# A nanobody against Pseudonocardia signal peptidase I

A tryptophan in a loop was the only aromatic residue at this site on signal peptidase I from Pseudonocardia, a surface otherwise rich in aliphatic side chains and arginines. Enzymes of this family cleave signal peptides from exported proteins.

Target sequence: MLADPQSARTRLVGRLLRIIRVQGDSMVPALHDGDRLLAVRPGPWRPLRPGVIVVGRVPAVAGGDGSALFIKRVLALPGEIARVPLDRLSAVQRSNDYRFGATIDGPDATWPVPAGHVFVKGDARDSADSVSWGAIPRGDLVGVVVARLPSS

Starting nanobody: QWQLVESGGGLVQAGGSLRLSCTASGFNEEDILMGWYRQTAGNEREWVAFILGDDEIDYADSVEGRFTISRDNAKNTVYLQMNSLKPEDTAVYYCAALDLGPTSPLNELYWGQGTPVTVSS

Predicted starting complex, target first:
């Protein structure tokens, strides 16, 4: 069974800042279920780079309904090659169904990232992300995480 | 090392006004996200307002229209003008800052000591 593609909840207010509540475990150990985060809308004040954490709309291919959100780490940017060691993938992800579209390069699975897209991956081994969905259009990003807020 | 110094809290009657100040030092002046949180006893810390640069401003719904955040670029100081105060605005108000520049400590908010505000009925 694939992991739930939805991994964040928020009220979508078209303002500069959003408060994000992490849902599920796709970003363990960096983020845990129930963590509260501060995210800024995408813009020049926090450039996308590999390693930043983003919030975006779950793509339709993954069952997104326009309101479902993911929270994942950017692995690769346009023109780069996303690279995931095969031993970091689950048995389900290593099957042909989940690495379809990847090129195997020694110990790694690789995906070229097209213009206008980013490749996102959860930190947990069992994460629904670009390994299954493909790269995400930049226009589907709604926030770039800038801080963890204190728990209650 | 960053420091945040808050002032302006106190006791005020409902309907009154207070102006909080927070001066930040020791950080890059580019793209500094500053703002205010508040906390009442036994409750979670609640976001109030943020400002990024000079003009990217956001408010919690509970204070929009009554509170105004502003920044004095020359002094690295943010202000929270609180008008039409209500007893439910009683809280300890915390200044918070995040330096979004390339040299910032990644993804940490820095907090002031807090300044108490009491609004009596």
């Amino acid at each position: 069974m694939l992991a739930d593609p939805q991994s964040a909840r928020t009220r979508l207010v078209g303002r500069l800042l959003r408060i994000i509540r992490v849902q599920g475990d796709s970003m363990v150990p960096a983020l845990h279920d129930g963590d509260r985060l501060l995210a800024v809308r995408p813009g020049p004040w926090r450039p996308l780079r590999p390693g930043v954490i983003v919030v975006g709309r779950v793509p339709a291919v993954a069952g997104g309904d326009g309101s479902a959100l993911f929270i994942k780490r950017v692995l690769a940017l346009p023109g780069e090659i996303a690279r995931v060691p095969l031993d970091r993938l689950s048995a389900v992800q290593r099957s042909n169904d989940y690495r379809f579209g990847a090129t195997i390069d020694g110990p790694d699975a690789t995906w070229p990232v097209p213009a206008g897209h980013v490749f996102v991956k959860g930190d947990a081994r069992d994460s629904a992300d670009s390994v299954s969905w493909g790269a995400i259009p930049r226009g589907d990003l709604v926030g770039v995480v800038v801080a963890r807020l204190p728990s209650s | 090392q960053w420091q945040l110094v808050e002032s302006g809290g106190g006791l005020v009657q409902a309907g009154g006004s207070l102006r909080l100040s927070c001066t930040a030092s020791g950080f890059n002046e580019e793209d500094i996200l500053m703002g205010w949180y508040r906390q009442t006893a036994g409750n979670e810390r609640e976001w109030v307002a943020f400002i990024l640069g000079d003009d990217e401003i956001d408010y919690a719904d509970s204070v929009e229209g009554r509170f105004t955040i502003s920044r004095d670029n020359a002094k690295n100081t943010v202000y929270l003008q609180m008008n039409s105060l209500k007893p439910e605005d009683t809280a300890v108000y915390y200044c918070a800052a995040l330096d979004l520049g390339p040299t910032s400590p990644l993804n940490e908010l820095y907090w002031g000591q807090g300044t108490p505000v009491t609004v009596s009925s």

All structures and outcomes described here were predicted by computer, and none was tested at the bench. Residues were numbered sequentially along each chain, without an antibody numbering scheme. Each mutant was made from, and compared with, the parent sequence, meaning the best design up to that point. The starting nanobody could not be placed on the target with confidence.

## The binder's CDR3 and CDR2 loops

Glycine in place of Asn107, in CDR3, left predicted binding about the same. Removing the amide side chain should have made the loop more flexible, but neither version had a reliable pose to interpret, and the mutation was not kept.

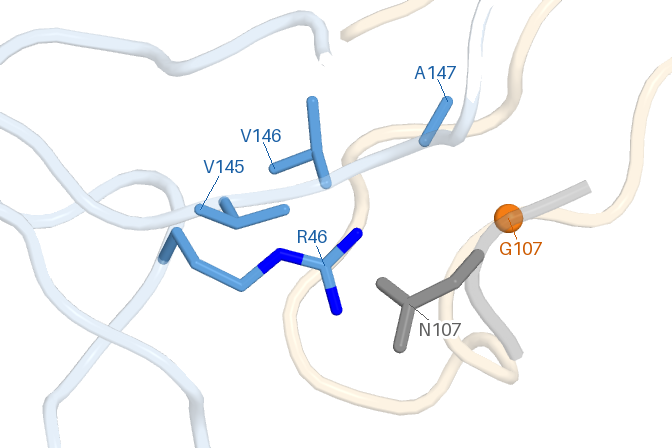
Glycine in place of binder Asn107, with target Arg46 and Val145 to Ala147; in close-ups the old side chain is gray, the new one orange and the target's residues blue. Dashes in these pictures mark polar contacts in a single prediction; some don't hold up in repeat predictions, and the text doesn't count them.

Phenylalanine in place of Leu52, in CDR2, made no clear difference in silico. The mutant did adopt a pose, with the new ring against the target's Leu16, Val40 and Trp45. Those nonpolar neighbours suited an aromatic group, yet the contacts brought no overall advantage and the parent sequence stood.

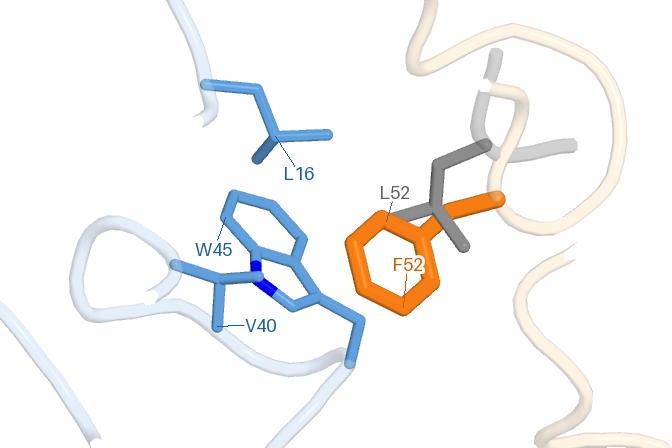
Phenylalanine in place of binder Leu52, with target Leu16, Val40 and Trp45.

A CDR3 mutant with tryptophan in place of Leu100, isoleucine in place of Asn107 and tyrosine in place of Glu108 was predicted to weaken binding. The loop became bulkier and more hydrophobic without finding a dependable position, so no contacts explained the decline.

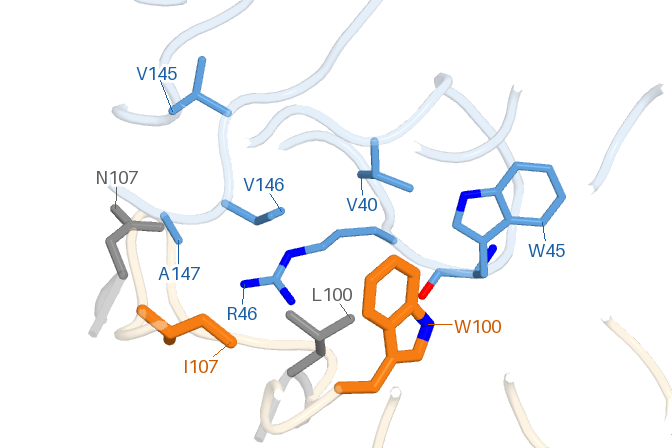
Tryptophan in place of binder Leu100 and isoleucine in place of Asn107, with target Trp45, Arg46 and Val145 to Ala147.

Serine in place of Pro102, also in CDR3, was predicted to strengthen binding, and this mutant became the parent sequence. The nanobody now had a defined pose, in which Ser102 made a backbone hydrogen bond to the target's Arg46. Proline restricts backbone angles and lacks an amide hydrogen, so its removal may have let the loop take a shape that fitted the target.

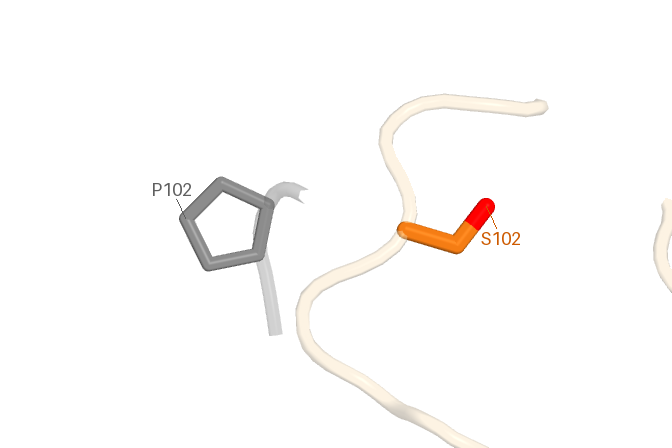
Serine in place of binder Pro102, with the earlier binder laid onto the mutant's pose.

Valine in place of Glu56, in CDR2, was expected to hurt. The glutamate had lain against the target's Leu16 and formed a salt bridge with its Arg41, whereas valine only grazed Leu16. In the binder's framework, Trp47 lost contact with target Ile19, although Glu44 gained a salt bridge to target Arg21 and contact with target Arg36. An acidic side chain probably suited this arginine-rich surface better than a short nonpolar one.

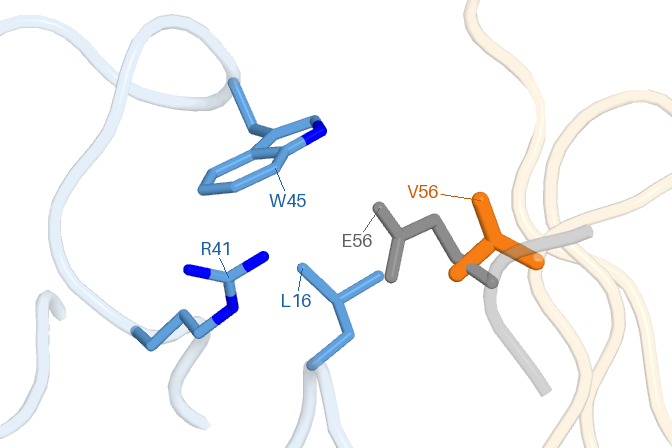
Valine in place of binder Glu56, with target Leu16, Arg41 and Trp45.

## CDR3 along the target's C-terminal strand

With methionine in place of Ser104 and isoleucine in place of Leu109, predicted binding hardly moved, and neither mutation was kept. Binder residue 104 retained its hydrogen bond to target Arg46, a backbone interaction that needed no particular side chain, while residue 109 shifted from target Leu149 to Ala147. The binder's Leu100 gained contact with target Trp45. That may have offset the loss of packing on target Leu16 and Arg148, and of the backbone bond between binder Asn107 and that arginine.

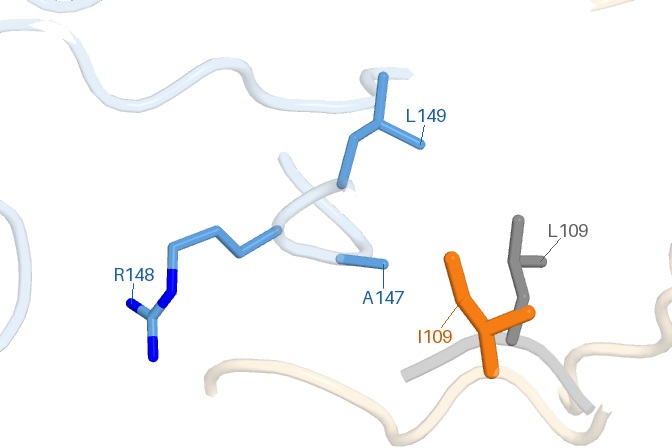
Isoleucine in place of binder Leu109, with target Ala147, Arg148 and Leu149.

Glutamine in place of Pro105 together with aspartate in place of Leu106 was predicted to diminish binding sharply. The proline had only brushed the target, but the leucine had rested on its Leu31, Ala147 and Arg148, and the mutant could no longer be placed reliably. Putting a charge into that largely nonpolar contact was a plausible cause, though the two mutations were not separated.

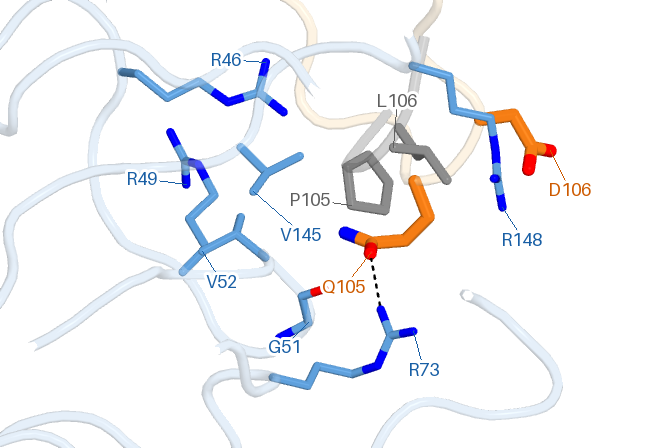
Glutamine in place of binder Pro105 and aspartate in place of Leu106, with target residues including Arg46, Arg73, Val145 and Arg148.

Alanine in place of Leu106, on its own, underperformed by a wide margin in silico. The defined pose disappeared again, this time without any added charge. A methyl group was presumably too small to fill the space between the target's Leu31 and Ala147, which pointed to binder position 106 as a hydrophobic anchor.

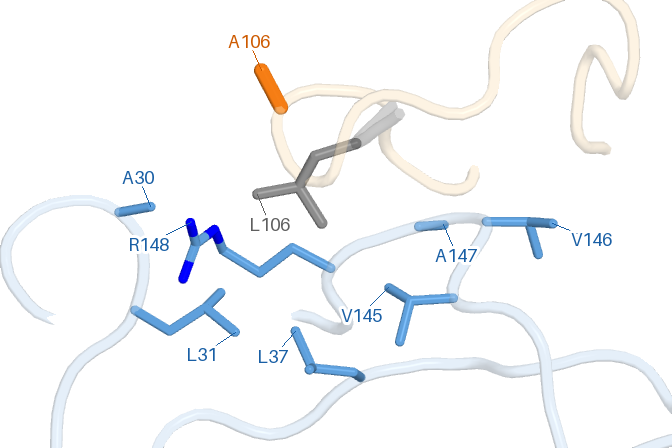
Alanine in place of binder Leu106, with target Ala30, Leu31, Leu37 and Val145 to Arg148.

Valine in place of Leu106 was expected neither to help nor to hurt, so leucine stayed. Valine held on to the target's Ala147 and Arg148 but fell short of its Leu31. The binder's Pro105 gained a backbone hydrogen bond to target Arg46 and contact with target Ile53, while binder Leu33 and Glu56 lost their packing on target Leu17 and Leu16, respectively. A smaller branched side chain apparently sufficed as the anchor.

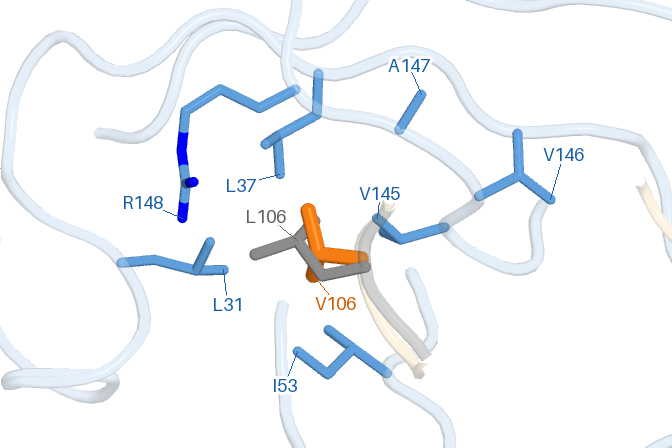
Valine in place of binder Leu106, with target Leu31, Ile53 and Val145 to Arg148.

## Around the target's Trp45 loop and Val146

Phenylalanine in place of Tyr59 in CDR2, combined with tyrosine in place of Ser104 in CDR3, was predicted to weaken binding. Little changed at either position: residue 59 still skimmed target Val13, and residue 104 kept its backbone bond to target Arg46. Elsewhere, binder Leu52 left target Trp45, binder Leu106 left target Arg148, and binder Asn107 lost a hydrogen bond to the backbone of target Val146. These indirect losses seemed to outweigh a new salt bridge from binder Glu56 to target Arg15, but could not be assigned to either mutation.

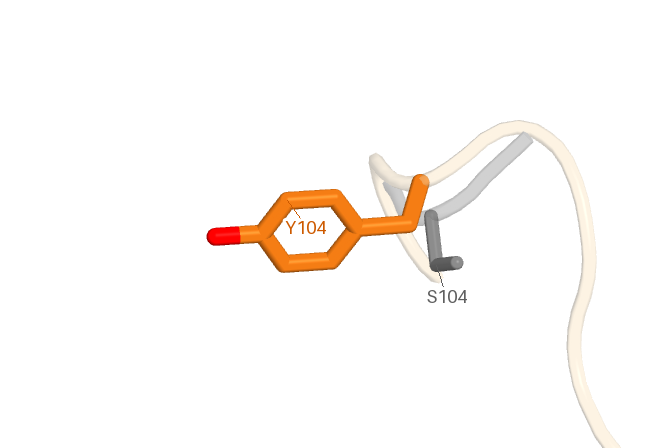
Tyrosine in place of binder Ser104.

The mutant with methionine in place of Asp31 in CDR1 and tryptophan in place of Leu100 in CDR3 underperformed in silico. Aspartate had lain against the target's Trp45, whereas methionine found no lasting partner. The new tryptophan reached Trp45 but gave up leucine's contact with target Val146. Binder Leu52, Pro105 and Leu109 gained packing, but binder Leu33 lost target Leu17, and binder Glu44 lost both target Ser152 and a salt bridge to target Arg36. Both mutants carrying Trp100 had fared poorly, suggesting that the ring was too bulky, although it was never tried alone.

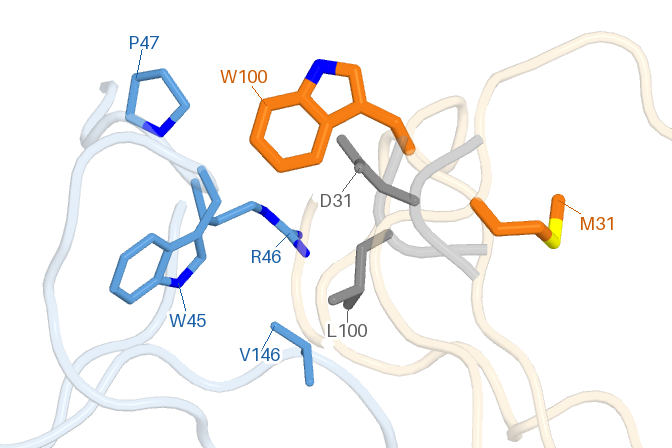
Tryptophan in place of binder Leu100 and methionine in place of Asp31, with target Trp45, Arg46, Pro47 and Val146.

Phenylalanine in place of Leu52, valine in place of Leu106 and proline in place of Asn107 were together expected to hurt severely. No trustworthy pose remained. In the parent sequence, Leu52 had touched target Leu16 and Trp45, Leu106 had supplied the anchor, and Asn107 had paired backbone to backbone with target Val146 and Arg148, much as neighbouring β-strands do. Proline cannot donate a backbone hydrogen bond, which made it the likeliest cause. The other two mutations had each been neutral alone, though Phe52 was tried in an earlier parent sequence.

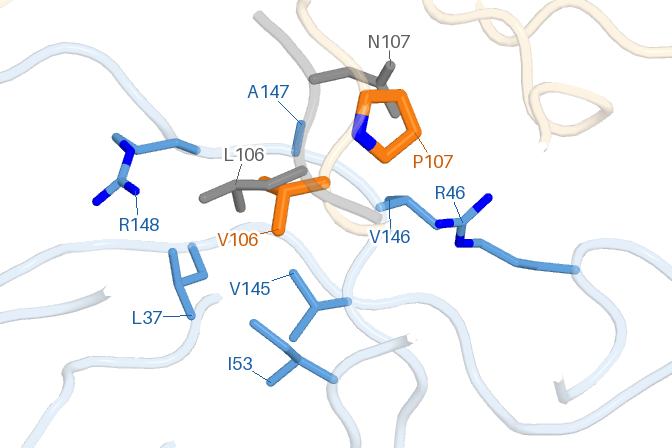
Valine in place of binder Leu106 and proline in place of Asn107, with target Arg46, Ile53 and Val145 to Arg148.

## The target's aliphatic patches and adjoining loops

Tyrosine in place of Asp58 in CDR2, with isoleucine in place of Leu106, was predicted to boost binding, and both entered the parent sequence. Aspartate had touched target Val13 and Gly14 and hydrogen-bonded to the backbone of target Leu17; tyrosine lay against Gly14 and Leu17. Isoleucine preserved all of leucine's partners and added target Ile53. Binder Tyr37 and Leu100 gained target Pro150 and Trp45, respectively, while binder Leu33 and Leu52 lost target Leu17 and Leu16. Better nonpolar packing at either mutated position could have explained the gain.

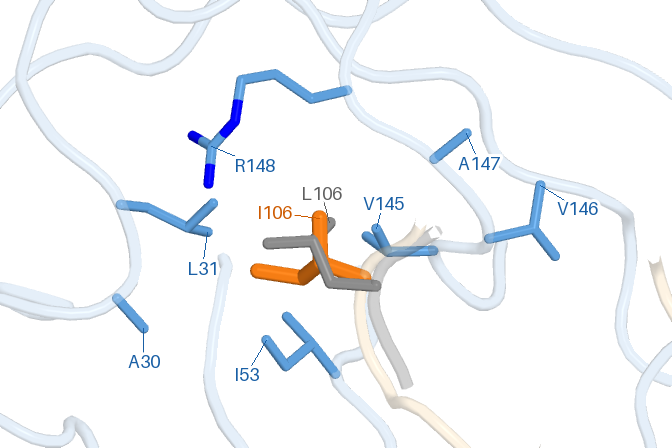
Isoleucine in place of binder Leu106, with target Ala30, Leu31, Ile53 and Val145 to Arg148.

Threonine in place of Leu98, in CDR3, was predicted to weaken binding greatly. Leucine had covered the target's Val146 and Ala147, and with the shorter, polar threonine the nanobody had no settled position. Leu98 therefore appeared to be another hydrophobic anchor on the same strand.

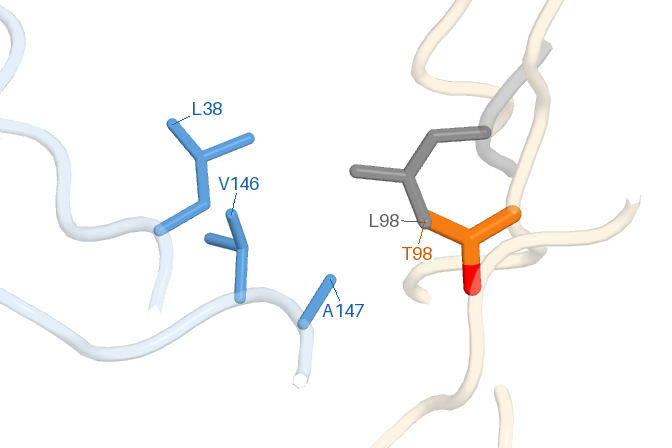
Threonine in place of binder Leu98, with target Leu38, Val146 and Ala147.

A mutant combining threonine in place of Ile57, arginine in place of Ser104 and alanine in place of Pro105 outperformed the parent sequence in silico and replaced it. Local contacts did not explain why. Binder residue 57, in CDR2, still had no consistent partner, residues 104 and 105 kept their backbone bonds to target Arg46, and alanine touched target Ile53 as proline had. The binder's Leu52 gained contact with target Leu16 and Leu17, perhaps through a small shift in pose, but no single mutation could be credited.

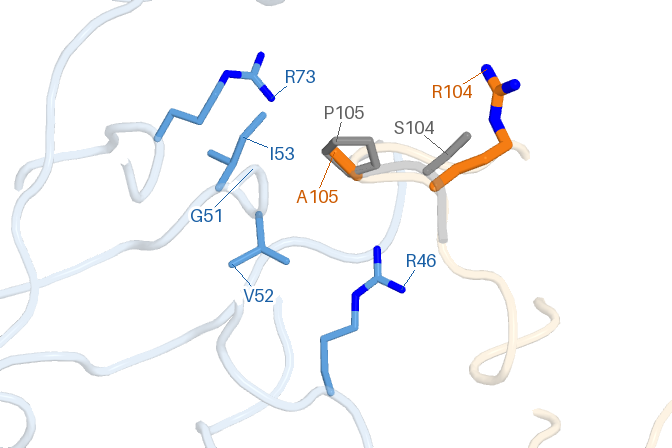
Alanine in place of binder Pro105 and arginine in place of Ser104, with target Arg46, Gly51, Val52, Ile53 and Arg73.

## The whole interface

That last mutant was the best design overall, differing from the start by Thr57, Tyr58, Ser102, Arg104, Ala105 and Ile106. It far outperformed the starting nanobody in silico, although its interface was predicted with only moderate confidence.

Final nanobody: QWQLVESGGGLVQAGGSLRLSCTASGFNEEDILMGWYRQTAGNEREWVAFILGDDETYYADSVEGRFTISRDNAKNTVYLQMNSLKPEDTAVYYCAALDLGSTRAINELYWGQGTPVTVSS

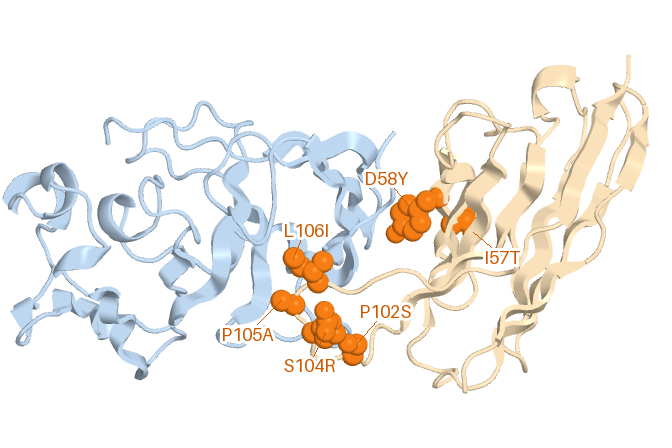
The whole final complex, with the target pale blue, the binder pale orange and the side chains that differ from the start as orange spheres.

The predictions favored a binder that laid CDR3 along the target's strand from Val146 to Arg148. That arrangement relied on leucine at binder position 98, a branched aliphatic side chain at 106, and a residue at 107 able to pair through its backbone, as asparagine did. Binder residues 102 to 105 held the target's Arg46 and Arg49 through backbone hydrogen bonds, with serine preferred over proline at 102 and some freedom of side chain at 104.

On the CDR2 side, the favored design placed Leu52 against target Leu16, Leu17 and Trp45, an acidic Glu56 beside a target arginine, and Tyr58 over target Leu12, Gly14 and Leu17. The binder's framework aromatics, which were never varied, completed the surface: Trp47 met target Leu12 and Ile19, while Tyr37 and Trp111 met target Pro150. The predictions argued against very small or polar residues at the binder's anchors and against exchanging its Glu56 for a nonpolar residue. Less certainly, because they appeared only alongside other mutations, proline at 107 and tryptophan at 100 were also disfavored.